Client: The target is the thiosulfate sulfurtransferase PspE from Methanobacterium.

Target sequence: MFGRKDSNIEDVTCEEAFKMIKENKDEHDFVILDVRTPGEYAEDHLEGSRNLDYNSPDFTSKLEGMDKNDTYIVYCRSGVRSRNAANIMSKVGYNKIYNVLGGIMECKAKGMKVVR

Starting minibinder: SMTPKEEVLRAVELFREINRLLREGTEEELEAILAELERLARESGGEAREAYEEYIPYLKGEMAKRAAQ

Consultant: Every structure and binding outcome we discuss is a computed prediction, not a measurement.

Client: The first step is N19D with E54W. The binder's Asn19 hydrogen-bonds to target Arg83, while its Glu54 hydrogen-bonds to target Ser78, rests against Val80 and forms a salt bridge with Arg81. What happens?

Consultant: The pair is predicted to diminish binding greatly, so the starting design stays. No reliable pose emerges. Tryptophan cannot replace the charge pairing with target Arg81, which may contribute, though either substitution could be responsible.

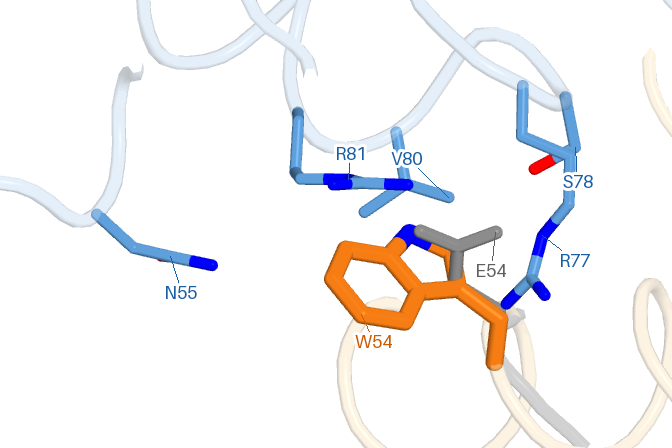
E54W laid onto the earlier pose near target Ser78, Val80 and Arg81, with the old side chain gray, the new one orange and target residues blue. Only one of the repeated predictions is pictured each time, with dashes for its possible hydrogen bonds; the text goes by what most predictions agree on, which may be fewer bonds.

Client: What about V8Y and V12Y? Binder Val8 touches target Met105 and Ala109, and Val12 touches target Gly102 and Glu106.

Consultant: This variant is less likely to bind, by the model, and is dropped. Tyr8 adds target Lys108 and Tyr12 hydrogen-bonds to target Lys110, but binder Arg16 loses its salt bridge to target Glu106. The bulky rings may disturb their neighbors' fit.

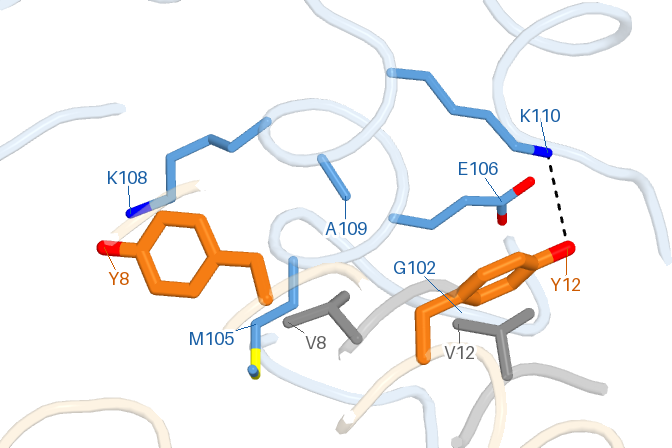
V8Y and V12Y beside target Gly102, Met105, Glu106, Lys108, Ala109 and Lys110.

Client: Next come K5D and E54A. Binder Lys5 lies against target Ala109, and Glu54 engages target Ser78, Val80 and Arg81.

Consultant: Predicted binding diminishes sharply, and neither is kept. The binder cannot be placed with confidence. Alanine offers neither a charge nor a side-chain hydrogen bond, a plausible cost, although Asp5 may share the blame.

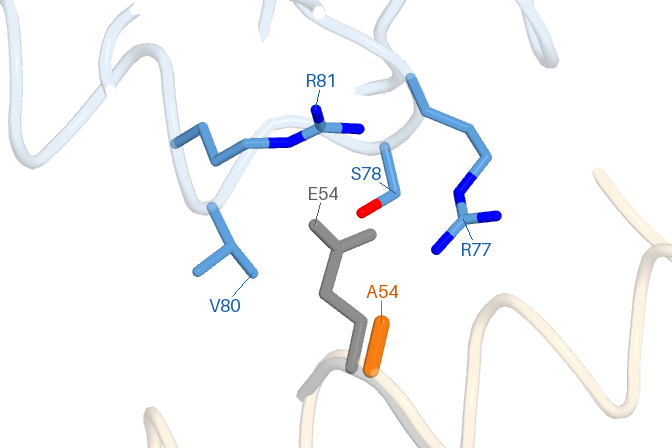
E54A overlaid on the earlier pose, near target Arg77, Ser78, Val80 and Arg81.

Client: And E17A, E54F and Y58R together? Binder Glu17 has no steady target contact, Glu54 has the same partners as before, and Tyr58 leans on target Val80 and Arg83.

Consultant: By the model, binding becomes far less likely, so the start stands. There is no dependable pose to inspect, but removing an acid and adding an arginine probably suits this arginine-rich patch poorly.

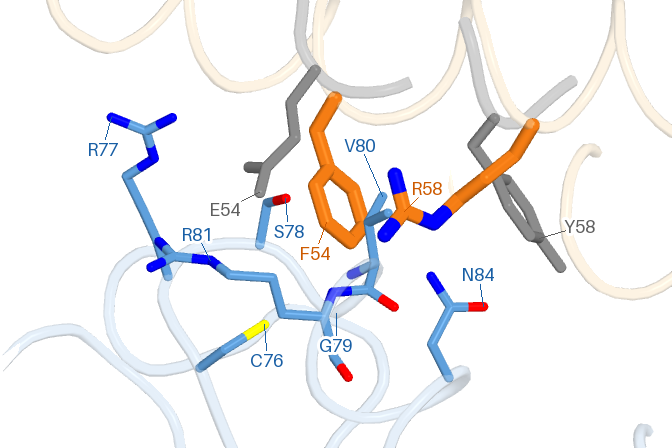
E54F and Y58R superimposed on the earlier pose, near target Arg77, Ser78, Val80, Arg81 and Asn84.

Client: How do L9I and E54D fare? Binder Leu9 contacts target Ala109 and Lys110, and Glu54 reaches target Ser78, Val80 and Arg81.

Consultant: They are predicted to diminish binding and are set aside. Ile9 retains only target Ala109. Asp54 keeps target Ser78 and pairs with Arg77, but gives up Val80 and Arg81. Binder Arg16 also loses its salt bridge. Both new side chains may lack the reach of the originals.

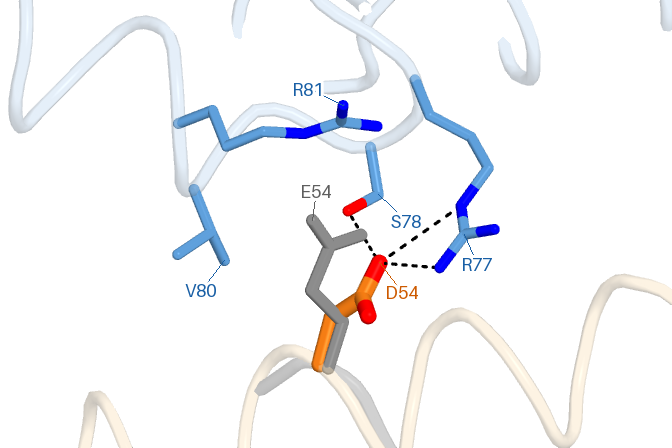
E54D among target Arg77, Ser78, Val80 and Arg81.

Client: Suppose E54D comes with V12H instead, replacing the valine that meets target Gly102 and Glu106?

Consultant: That design is much less likely to bind, by the model, and is discarded. It has no trustworthy pose. Since Asp54 allows one in the previous step, suspicion falls on His12, whose polar ring may be a poor substitute for valine.

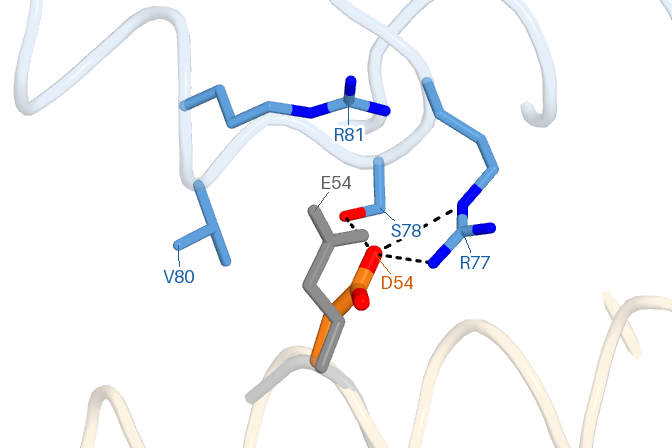
E54D with target Arg77, Ser78, Val80 and Arg81.

Client: What of K5P and V8I? Binder Lys5 touches target Ala109, and Val8 touches target Met105 and Ala109.

Consultant: These are predicted to boost binding, giving a new best design so far. Pro5 and Ile8 keep the same partners, and binder Tyr55 gains contact with target Ser78. Isoleucine may fill the hydrophobic patch better, and proline is often tolerated at a helix's start, but their effects cannot be separated.

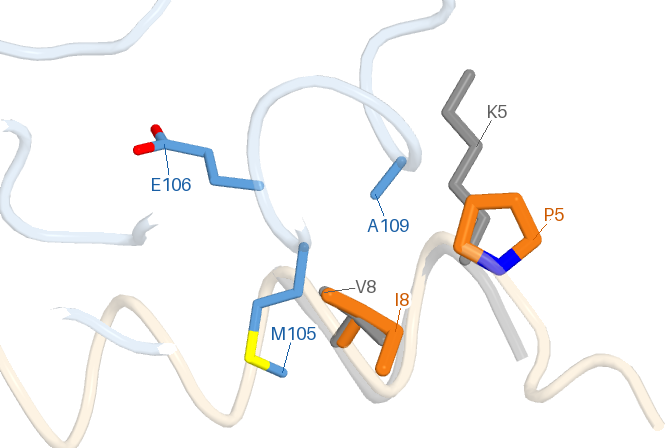
V8I and K5P beside target Met105, Glu106 and Ala109.

Client: On that design, the next step is S44V with E47D. Binder Ser44 sits in a loop without steady target contact, and Glu47 now only grazes target Met105 and Lys108.

Consultant: Modelled binding diminishes, so both are left behind. Val44 also finds no steady partner, and Asp47 just brushes target Arg77 and Met105. The contacts do not explain the decline.

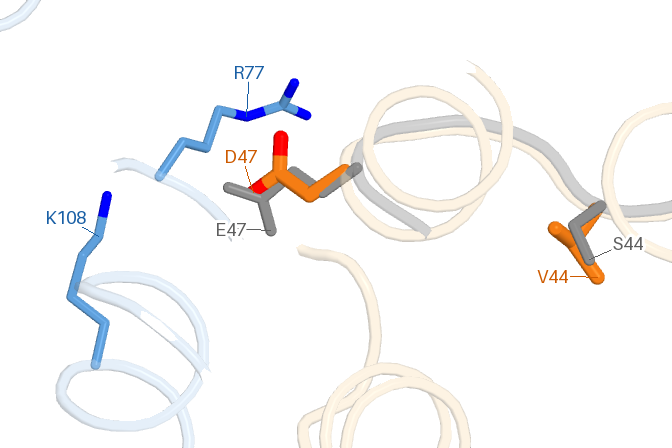
E47D and S44V, shown with target Arg77 and Lys108.

Client: And V12F with E47K? Binder Val12 sits against target Gly102 and Glu106, while Glu47 has only those glancing contacts.

Consultant: The model makes this less likely to bind than the best design so far, which stays. Phe12 adds target Ser78 and Met105, and Lys47 skims Met105. However, binder Arg16 loses target Leu101, and binder Asn19 its hydrogen bond to Arg83. As with tyrosine, a ring here may gain contacts at its neighbors' expense.

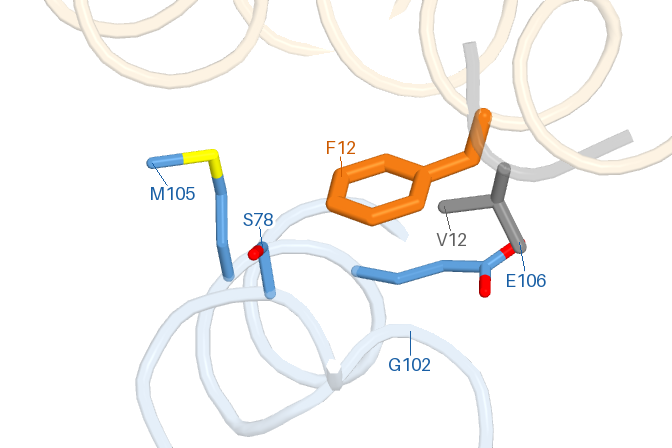
V12F near target Ser78, Gly102, Met105 and Glu106.

Client: What follows from I8M and L9P? Binder Ile8 rests on target Met105 and Ala109, and Leu9 on target Ala109 and Lys110.

Consultant: Binding is predicted to diminish steeply, and the pair is rejected. The pose shifts: Met8 meets target Met105 and Glu106, Pro9 has no steady partner, and binder Pro5 leaves target Ala109. Proline this far into the first helix probably distorts it.

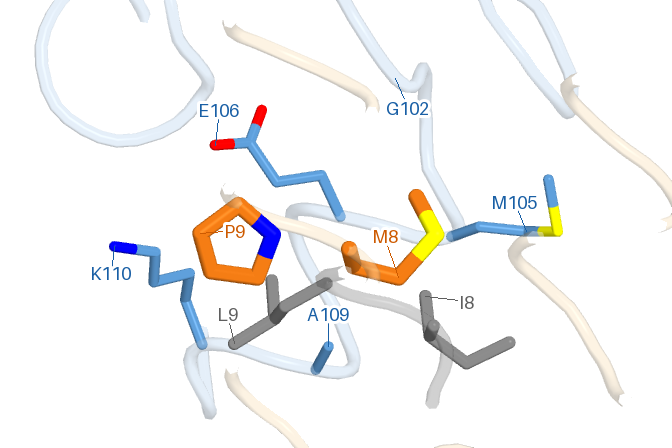
I8M and L9P with target Met105, Glu106, Ala109 and Lys110.

Client: Then comes N19L with E47D. Binder Asn19 hydrogen-bonds to target Arg83, and Glu47 lightly brushes target Met105 and Lys108.

Consultant: This version is more likely to bind, by the model, and both substitutions carry forward. Leu19 lies against target Arg83 and Leu101, while Asp47 only grazes Met105. Binder Phe15 gains target Gly79 and Val80, though binder Glu54 loses Val80. A broader hydrophobic contact may outweigh the lost hydrogen bond.

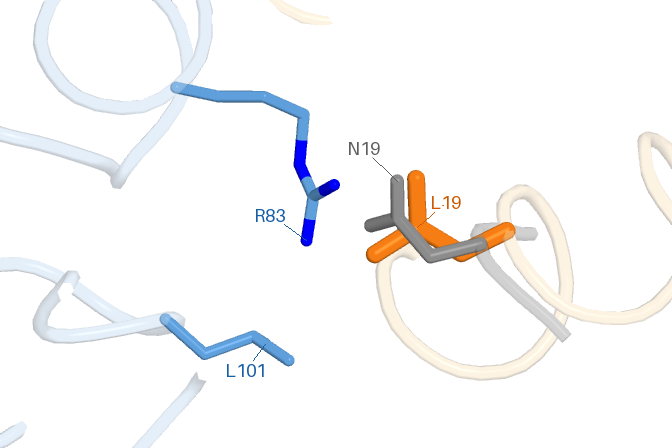
N19L beside target Arg83 and Leu101.

Client: How about P5A, F15W and A32R? Binder Pro5 touches target Ala109, Phe15 touches target Gly79 and Val80, and Ala32, in the binder's second helix, has no steady partner.

Consultant: Together they boost predicted binding and become the best design so far. Ala5 keeps target Ala109, and Arg32 remains unengaged. Trp15 spans target Gly79, Val80, Arg83 and Leu101, hydrogen-bonding to the Leu101 backbone. Binder Leu19 loses Leu101, while binder Tyr58 gains a hydrogen bond to Arg83. Tryptophan's larger ring and its NH donor are a likely explanation, though not an isolated one.

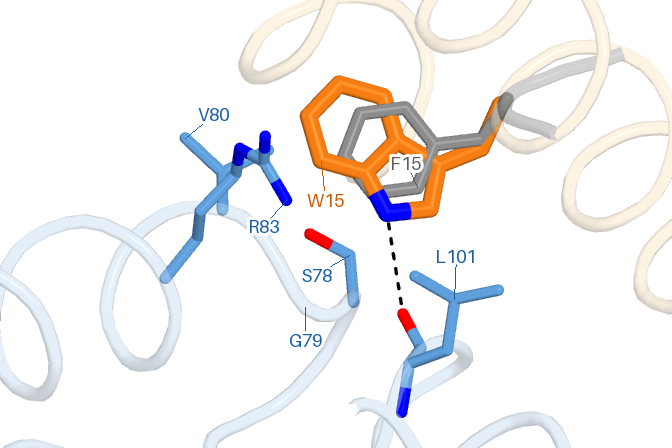
F15W among target Gly79, Val80, Arg83 and Leu101.

Client: Now I8M with L9W? Binder Ile8 still contacts target Met105 and Ala109, and Leu9 target Ala109 and Lys110.

Consultant: The result is far less likely to bind, by the model, and is not retained. Met8 keeps only target Met105, and Trp9 only target Lys110. Binder Ala5 also loses Ala109, suggesting that covering this small target residue matters.

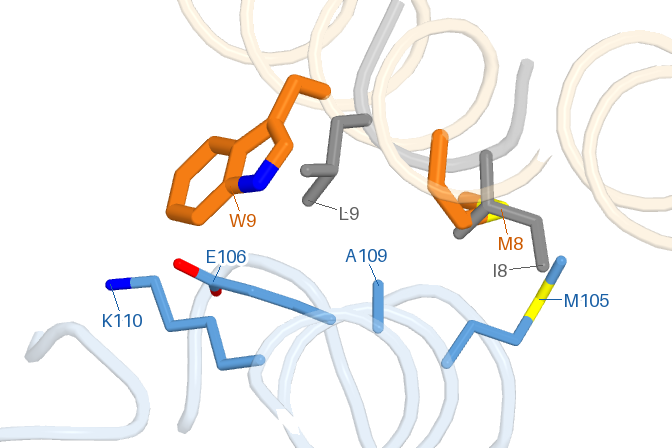
I8M and L9W near target Met105, Glu106, Ala109 and Lys110.

Client: What do A5T and D47E do? Binder Ala5 meets target Ala109, and Asp47 hardly reaches target Met105.

Consultant: Predicted binding is about the same, so the best design so far stands. Thr5 keeps target Ala109, and Glu47 forms a salt bridge with target Lys108. That pairing may be worth little, as is common where water competes for the charges.

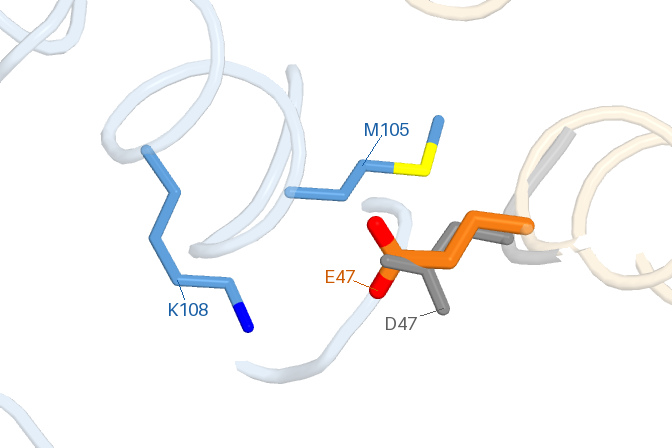
D47E beside target Met105 and Lys108.

Client: And R16M with Y58D? Binder Arg16 touches target Leu101 and pairs with Glu106. Binder Tyr58 lies on target Val80 and Arg83, hydrogen-bonding to the latter.

Consultant: They are expected to diminish binding, and neither stays. Met16 touches target Phe2 and Leu101 but cannot pair with Glu106. Asp58 keeps target Val80, and both it and binder Glu62 form salt bridges with target Arg83. These apparently fail to compensate for the lost arginine and aromatic ring.

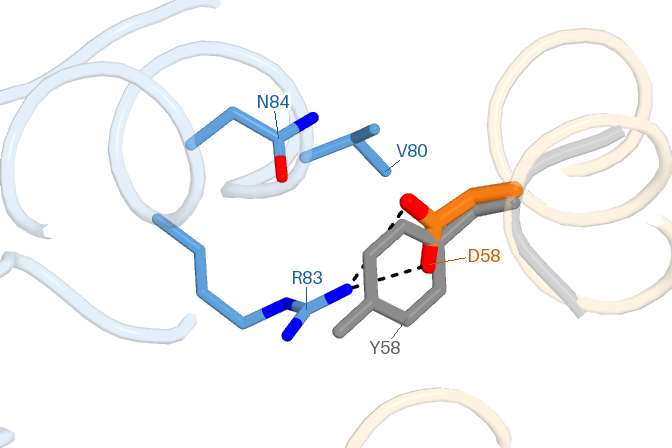
Y58D with target Val80, Arg83 and Asn84.

Client: What about W15L, D47W and E54K? Binder Trp15 covers target Gly79, Val80, Arg83 and Leu101, and Asp47 skims target Met105. Glu54 now pairs with target Arg77 and Arg81, besides contacting Ser78 and Val80.

Consultant: The model finds binding far less likely, with no credible pose, so none is adopted. Lys54 would probably be repelled by the target's arginines, and Leu15 cannot make tryptophan's hydrogen bond, but the individual costs are unknown.

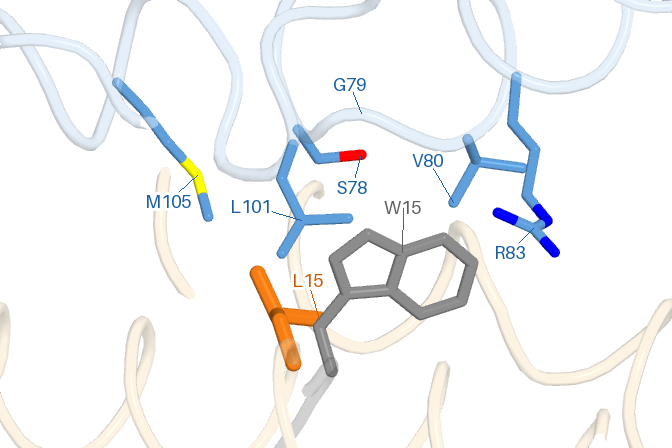
W15L placed on the earlier pose, near target Gly79, Val80, Arg83 and Leu101.

Client: Which design is best overall?

Consultant: The one carrying K5A, V8I, F15W, N19L, A32R and E47D. By the model, it is far more likely to bind than the start, and its interface is confidently predicted.

Final sequence: SMTPAEEILRAVELWREILRLLREGTEEELERILAELERLARESGGDAREAYEEYIPYLKGEMAKRAAQ

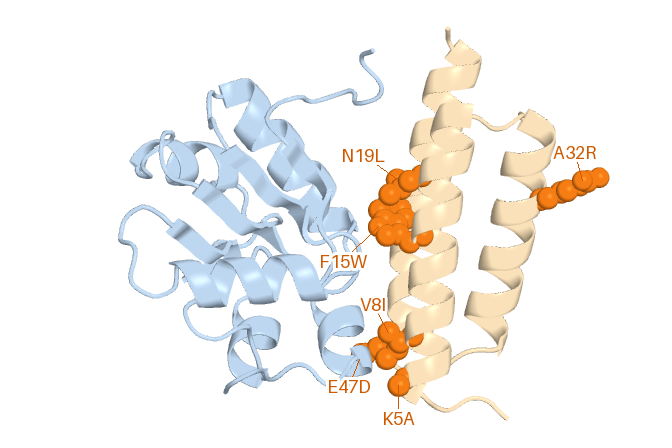
The whole final complex, with the target pale blue, the binder pale orange and side chains that differ from the start as orange spheres.

Client: So what does this target want from a binder?

Consultant: Along the binder's first helix, the predictions favor Ile8 and Leu9 around target Ala109, compact Val12 against Gly102 and Glu106, and Arg16 pairing with Glu106. They also favor hydrophobic Trp15 and Leu19 by target Arg83, with the tryptophan donating a hydrogen bond to the Leu101 backbone. On the third helix, they favor acidic Glu54 reaching target Arg77, Ser78 and Arg81, and aromatic Tyr58 over Val80 and Arg83. Binder position 5 accepts several side chains, and position 47 seems secondary.

The predictions argue against replacing binder Glu54, and against rings at position 12, methionine at 8, proline or tryptophan at 9, and charged residues at 58. Every step combines substitutions, so each of these preferences is an inference.